# Side-chain edits at the interface of a minibinder and methyltransferase H

The binder covers a surface of ribosomal RNA large subunit methyltransferase H, from Bacillota, formed by several helices and the loops beside them. Aromatic and aliphatic side chains lie there among charged ones. The binder, a 72-residue minibinder, meets this surface with its second and third helices.

Target sequence: MKINIVAVGRLKEKFWEDAVKEYTKWLEKYCECRVIEIPDGRTPEAEGIEIKKKVSGCVIACDVQGKLISSEDLADMIDKKASAGKSELTFLIGGSEGLSAEVKNLAEEKISFGRATFPHRMMRAILCEQIYRAFTILHHTPYHK

Starting binder sequence: NESELDEKVIEKALKELWEFLKKAGYSQKDAQIMLVIIFIRFIRKFGDKFSPEELERLEEVLEKVLKELQKQ

This is the structural model for those sequences.
């Protein structure tokens, strides 16, 4: 299975980059994982043009107004998509102003991990953690004590 | 005043966790990674209890602490 994470903006701090890389390293046990950065644009619409060039497979938008899901719900979604023959998933994270309506309309799913409004740089690390947690649920592997 | 007090408490907790990780044998780089991972796990679990402004302040406190510890 392939997991693409397309995120707008640069993390700018090495410790953020290193943490995201650690999560993607952990994910390699379960999937082929790529993190793709889109440069910040003037508007979400400008960013959307670049996002569309990078999406492939089933598109899942991370949006605060999306369907609120648990870690178990995310695991179930990944499993169901794979069982339906959708072996490549692309998760989208917008910049500070979010995703454009056009990009959200590309998404087969729109999800949220909580109603909290996370800073956009923090959101990338949160998404990586949630995807990893979902795979540990599917494989019945303890993640943390 | 209230925000400043909370930030100092969180800053102290992060620095104490850093010292614990270092004493447990983590290299400086690995301790930084673990501190961020533990912080992200905390925010994911309890983030709904914080306003967007509080979450930004928490992120800033983490970054401040890690930048200060990188100079050591």
């Amino acid at each position: 299975m392939k997991i693409n994470i397309v995120a707008v903006g640069r993390l700018k701090e090495k410790f953020w980059e290193d943490a995201v890389k650690e999560y993607t390293k952990w994910l390699e046990k379960y999937c082929e994982c790529r993190v793709i950065e889109i440069p910040d644009g003037r508007t979400p619409e400008a960013e959307g043009i670049e996002i569309k060039k990078k999406v492939s497979g089933c598109v899942i938008a991370c949006d605060v107004q999306g369907k609120l899901i648990s870690s178990e719900d995310l695991a179930d979604m990944i499993d169901k998509k794979a069982s339906a023959g959708k072996s490549e998933l692309t998760f989208l994270i917008g910049g500070s102003e979010g995703l454009s309506a056009e990009v959200k309309n590309l998404a087969e799913e729109k999800i949220s991990f909580g109603r909290a409004t996370f800073p956009h740089r923090m959101m990338r690390a949160i998404l990586c953690e949630q995807i990893y947690r979902a795979f540990t649920i599917l494989h019945h592997t303890p993640y943390h004590k | 005043n209230e925000s400043e007090l909370d930030e100092k408490v969180i800053e102290k907790a992060l620095k104490e966790l850093w010292e614990f990780l270092k004493k447990a044998g983590y290299s400086q780089k690995d301790a930084q990674i673990m501190l961020v991972i533990i912080f992200i796990r905390f925010i994911r679990k309890f983030g709904d209890k914080f306003s967007p402004e509080e979450l930004e302040r928490l992120e800033e406190v983490l970054e401040k602490v890690l930048k200060e510890l990188q100079k050591q």

All structures and binding outcomes here are computed predictions, and none is measured in an assay. Each variant is made from, and compared with, the best design so far, called the parent.

## Leu66→Phe

Put simply, Leu66→Phe is predicted to make the binder hold the target less tightly, so it is not kept. Both side chains, on helix 3, rest against target Phe15, but binder Glu63 loses its hydrogen bond to target Trp16 while binder Glu59 gains one. The larger ring may displace its neighbours without finding a new partner.

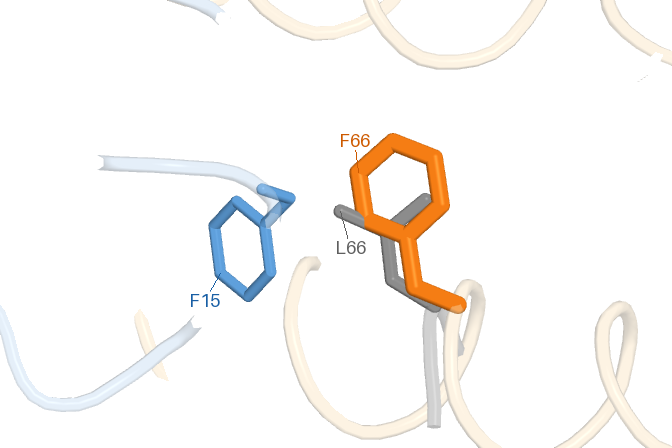
Leu66→Phe beside target Phe15, with the old side chain gray, the new one orange and target residues blue. Throughout, dashed lines are the polar contacts of just the one model drawn; only those that persist from model to model count as bonds in the text.

## Asp48→Arg

For the Asp48→Arg variant, the modelled interface binds worse, and the parent stands. Aspartate, on helix 2, hydrogen-bonds to the backbone of target Ala116, whereas arginine finds no stable partner. A short acceptor probably suits this loop better than a long donor.

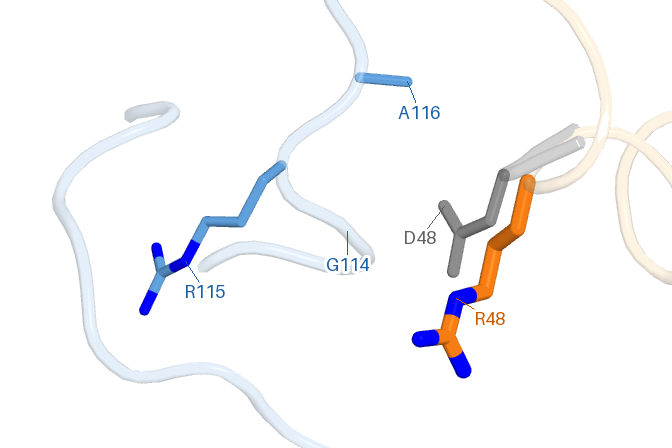
Asp48→Arg with target Gly114, Arg115 and Ala116.

## Gly47→His

The Gly47→His variant is predicted to bind better and becomes the parent. Glycine, on helix 2, only grazes target Ala116. Histidine hydrogen-bonds to the backbone of target Phe113 and lies against Phe118, so its polar ring plausibly fills vacant space while satisfying the loop backbone.

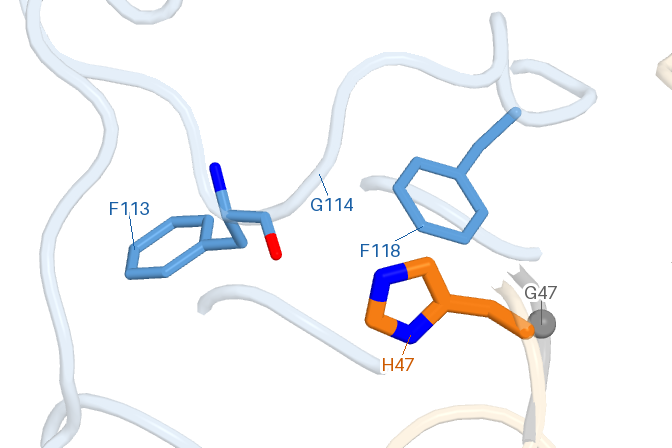
Gly47→His with target Phe113, Gly114 and Phe118.

## Ile33→Leu and Phe39→Met

With Ile33→Leu and Phe39→Met in place on helix 2, predicted binding falls, and neither is retained. Position 33 trades target Asp18 for Ala19 while keeping Glu22, and position 39 still meets target Met122. Binder His47 loses its backbone hydrogen bond and Ile40 leaves target Trp16, suggesting a shifted helix that cannot be blamed on either edit alone.

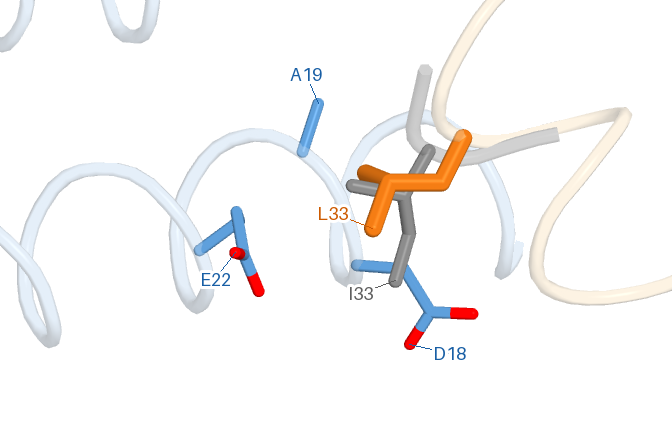
Ile33→Leu with target Asp18, Ala19 and Glu22.

## Glu63→Asn

The binder with Glu63→Asn is a stronger predicted hit and replaces the parent. On helix 3, asparagine keeps the contact with target Phe15 and the hydrogen bond to Trp16, but gives up a salt bridge to Arg121. A shorter, neutral amide may be easier to accommodate beside these aromatic rings than a carboxylate.

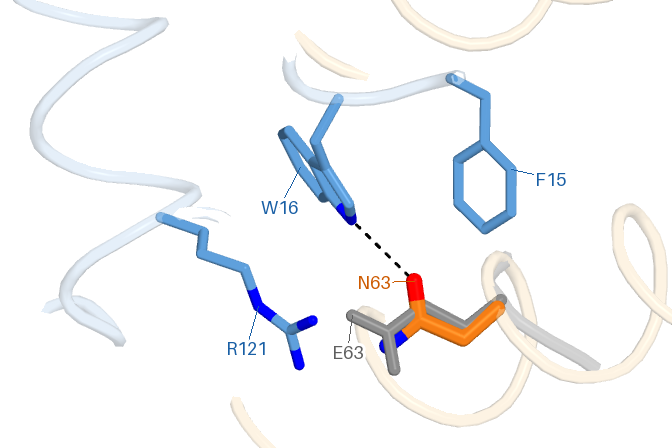
Glu63→Asn with target Phe15, Trp16 and Arg121.

## Ile37→Met and Pro52→Ser

Per the model, Ile37→Met with Pro52→Ser probably enhances recognition, and both are carried forward. Methionine, on helix 2, covers the same target residues as isoleucine: Glu22, Tyr23 and Trp26. On helix 3, serine replaces proline's contact with target Ala116 with a hydrogen bond to the backbone of Thr117. That bond is an attractive explanation, but neither edit is tested alone.

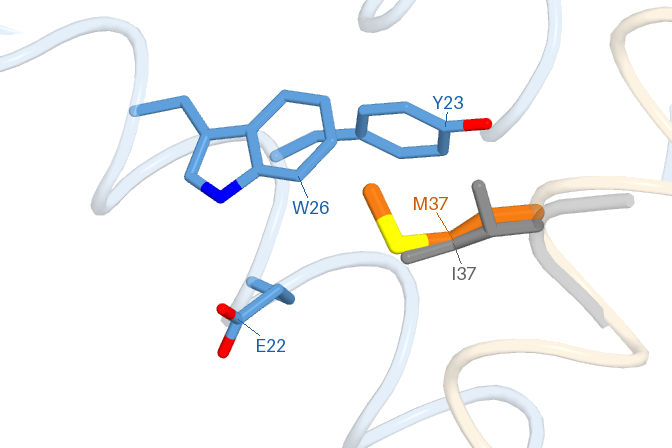
Ile37→Met with target Glu22, Tyr23 and Trp26.

## Leu55→Pro and Glu59→Arg

Combining Leu55→Pro with Glu59→Arg makes the computed grip far weaker, and both are discarded. Proline keeps leucine's contact with target Phe118 but loses Met122, and may distort helix 3. Arginine forfeits glutamate's salt bridge to target Arg121 and its hydrogen bond to the Met122 backbone. Binder Ser52 also detaches from target Thr117. Either edit could be responsible.

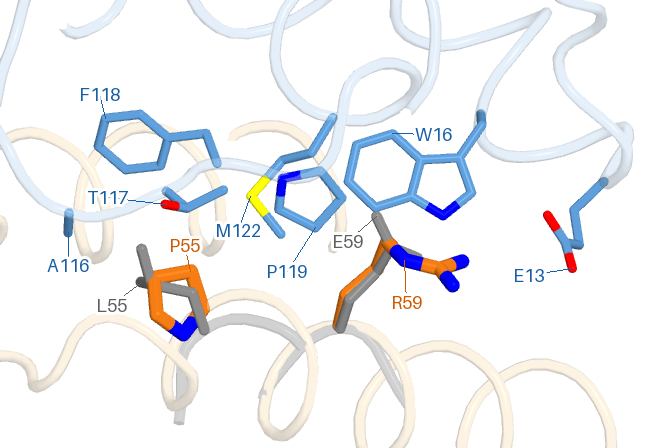
Leu55→Pro and Glu59→Arg with target Trp16, Phe118, Pro119 and Met122.

## Gln32→Glu

For Gln32→Glu, the interface is expected to bind about as before, so glutamine stays. Glutamine, on helix 2, leans on target Phe15, which glutamate hardly reaches. This contact seems to contribute little.

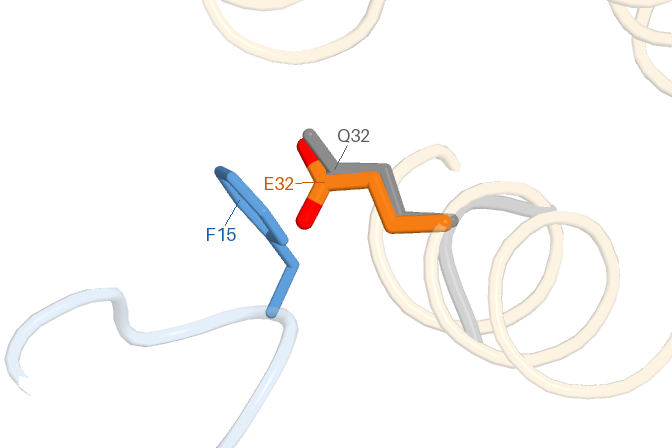
Gln32→Glu beside target Phe15.

## Leu55→Trp

The Leu55→Trp variant is predicted to bind worse and is dropped. Tryptophan touches target Phe118 but not Met122, while binder Ile40 also loses Met122 and His47 loses its backbone hydrogen bond. The bulky indole probably disturbs the fit around it.

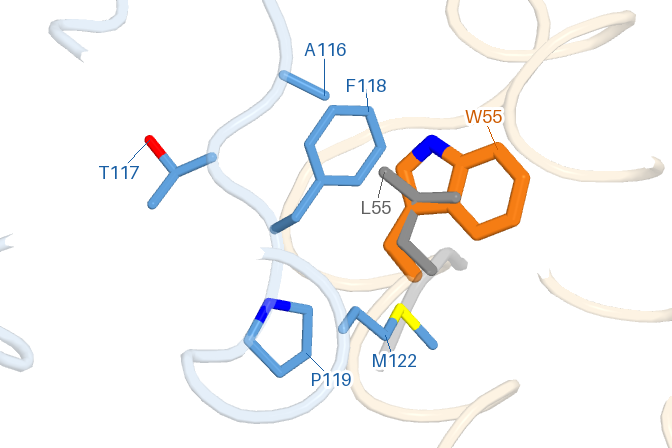
Leu55→Trp with target Ala116, Thr117, Phe118, Pro119 and Met122.

## Leu55→His

With Leu55→His in place, modelled binding stays roughly level, and leucine remains. Histidine also gives up target Met122, but keeps Phe118, reaches Ala116 and hydrogen-bonds to the Thr117 backbone. These additions may offset the lost hydrophobic contact.

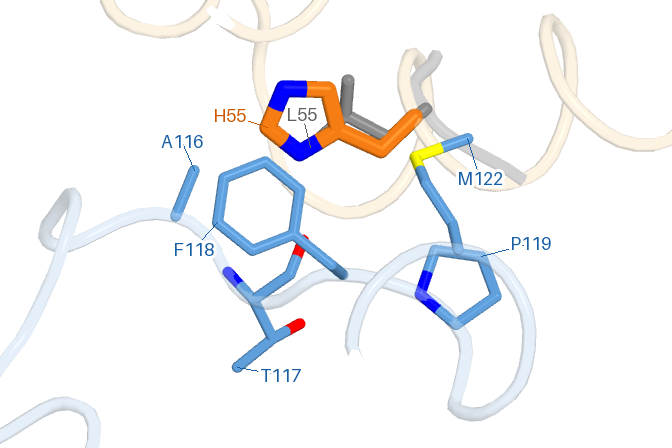
Leu55→His with target Ala116, Thr117, Phe118, Pro119 and Met122.

## Val36→Pro and Leu66→Glu

The binder with Val36→Pro and Leu66→Glu is a much weaker predicted hit, and the parent is unchanged. Proline keeps valine's contacts with target Phe15 and Ala19 but loses Trp16, and binder Phe39 and Ile40 leave target Met122. Glutamate still meets target Phe15. A kink in helix 2 and a charge against an aromatic ring are both plausible costs, which this pairing cannot separate.

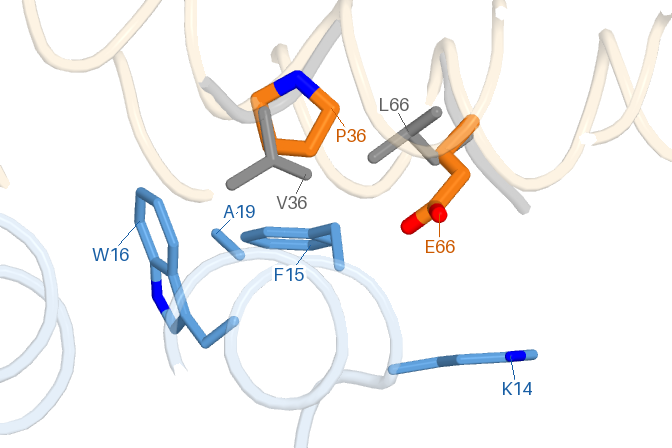
Val36→Pro and Leu66→Glu with target Lys14, Phe15, Trp16 and Ala19.

## Lys29→Arg and Leu55→His

Per the model, Lys29→Arg with Leu55→His probably leaves recognition intact, and neither is adopted. Arginine, on helix 2, adds a salt bridge to target Asp18 but, like lysine, sits near the positive charge of target Lys14. Histidine repeats its exchange of target Met122 for Ala116 and Thr117. The salt bridge brings no evident benefit.

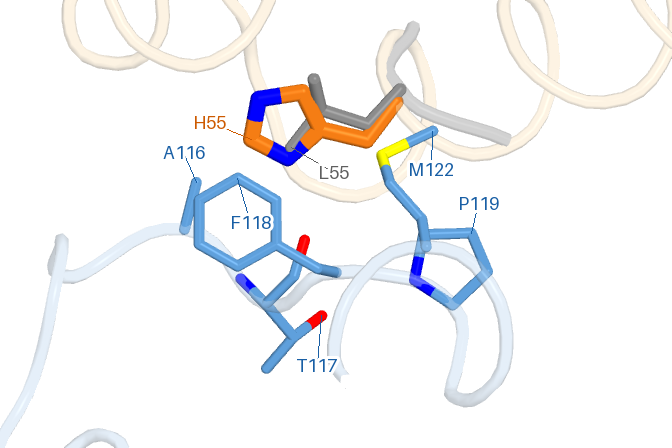
Leu55→His with target Ala116, Thr117, Phe118, Pro119 and Met122.

## Leu55→Arg

In short, Leu55→Arg is predicted to loosen binding greatly, and it is rejected. Arginine loses target Met122, yet touches Ala116 and Phe118 and hydrogen-bonds to the backbone of Ala116 and Thr117. These contacts resemble those of the tolerated histidine, so they do not explain the result. Burying a full charge beside Phe118 may be the cost.

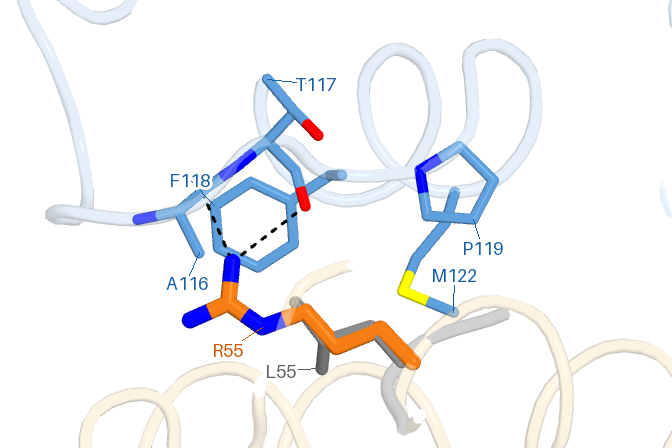
Leu55→Arg with target Ala116, Thr117, Phe118, Pro119 and Met122.

## Leu55→Phe and Leu66→Arg

For the variant with Leu55→Phe and Leu66→Arg, the computed interface binds far worse, so both leucines stay. Phenylalanine preserves the contacts with target Phe118 and Met122, and arginine that with Phe15. However, binder Phe39 and Ile40 lose target Met122, and binder Ile43 loses target Phe118. Crowding at 55, charge at 66, or both may unsettle this hydrophobic cluster.

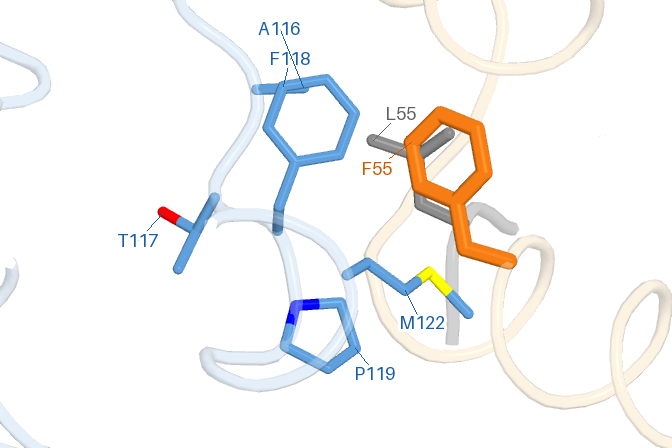
Leu55→Phe with target Ala116, Thr117, Phe118, Pro119 and Met122.

## Asn63→Val

The Asn63→Val variant binds worse in the prediction and is set aside. Valine still touches target Phe15 but cannot hydrogen-bond to Trp16, and binder Ile40 and Leu55 lose target Met122. Taken with the earlier glutamate, this suggests that the site prefers a neutral hydrogen-bonding group.

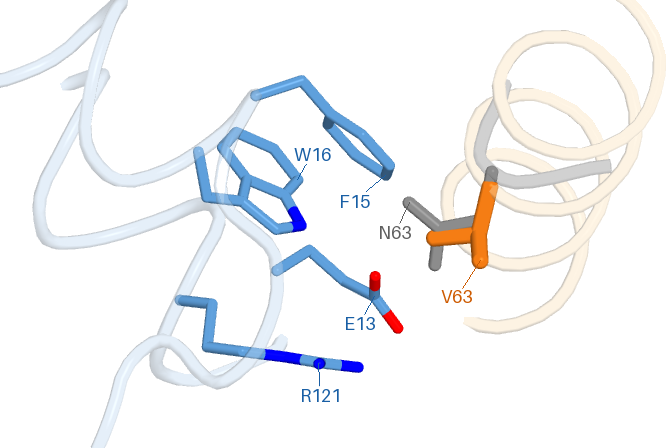
Asn63→Val with target Glu13, Phe15, Trp16 and Arg121.

## Lys29→Arg

With only Lys29→Arg in place, expected binding stays about level, and lysine is retained. Arginine forms the salt bridge to target Asp18 and now avoids Lys14. Exposure to water may explain why this better charge pairing earns so little.

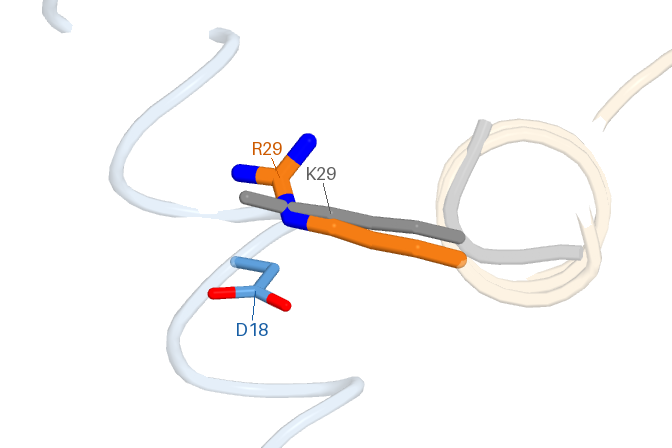
Lys29→Arg beside target Asp18.

## Arg44→Leu

The binder with Arg44→Leu is a comparable predicted hit, so the parent stands. Arginine, on helix 2, lies against target Gln130 and the similarly charged Arg133. Leucine keeps Gln130, leaves Arg133 and reaches Ile126 and Glu129. Removing the like-charge pairing yields no clear gain, perhaps because binder Leu55 also loses target Met122.

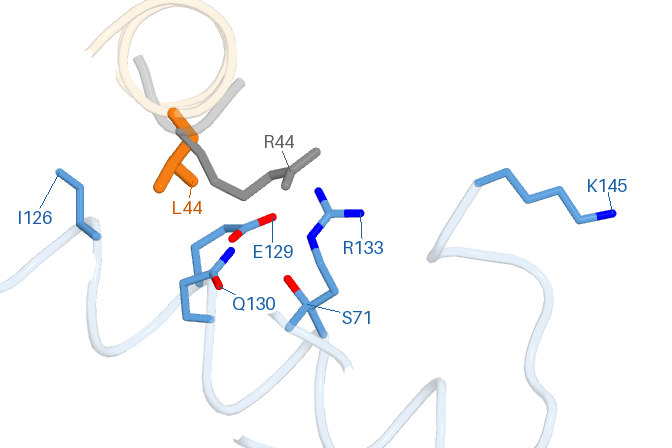
Arg44→Leu with target Ile126, Glu129, Gln130 and Arg133.

## Arg44→Lys

According to the model, Arg44→Lys probably leaves recognition as it is, and the edit is not taken up. Lysine keeps target Gln130 and exchanges Arg133 for Phe113. Since arginine, leucine and lysine fare alike, this position appears permissive.

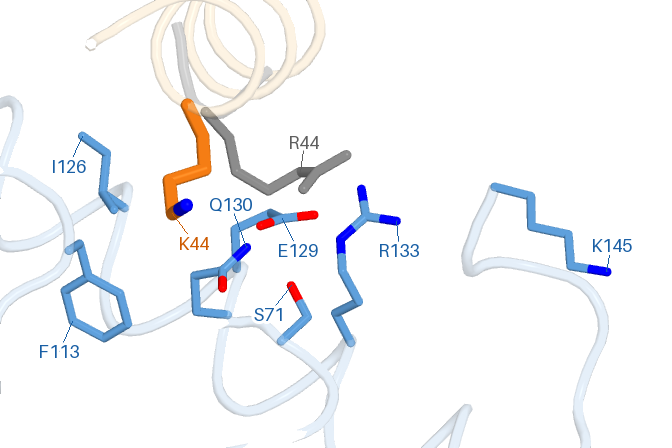
Arg44→Lys with target Phe113, Gln130 and Arg133.

## What the target wants from a binder

The best design carries Ile37→Met, Gly47→His, Pro52→Ser and Glu63→Asn. It is predicted to bind far better than the starting design, with a confidently modelled interface.

Final binder sequence: NESELDEKVIEKALKELWEFLKKAGYSQKDAQIMLVMIFIRFIRKFHDKFSSEELERLEEVLNKVLKELQKQ

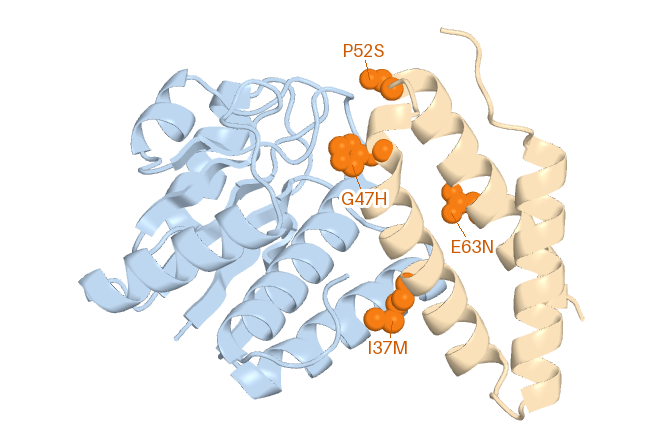
The final complex, with the target pale blue, the binder pale orange and side chains that differ from the start as orange spheres.

The predictions favor a closely fitted hydrophobic centre. Binder Val36, Phe39, Ile40, Ile43, Leu55, Leu62 and Leu66 cover target Phe15, Trp16, Phe118 and Met122, while binder Met37 covers target Tyr23 and Trp26. Leucine suits position 66, and position 55 accepts leucine or histidine.

Around this centre, the predictions favor compact polar side chains. Binder His47 and Ser52 bond to the backbone of the target loop at Phe113 and Thr117, aspartate is preferred to arginine at 48, and neutral Asn63 bonds to target Trp16. Binder Glu59 pairs with target Arg121, although its value is not tested alone. Positions 29, 32 and 44 tolerate the substitutions tried.

The predictions disfavor tryptophan or arginine at 55, phenylalanine at 66 and valine at 63. Proline at 36 or 55, phenylalanine at 55, arginine at 59 and a charge at 66 also warrant caution, though each appears only alongside another edit. On this surface, a new hydrogen bond or salt bridge does not by itself improve predicted binding.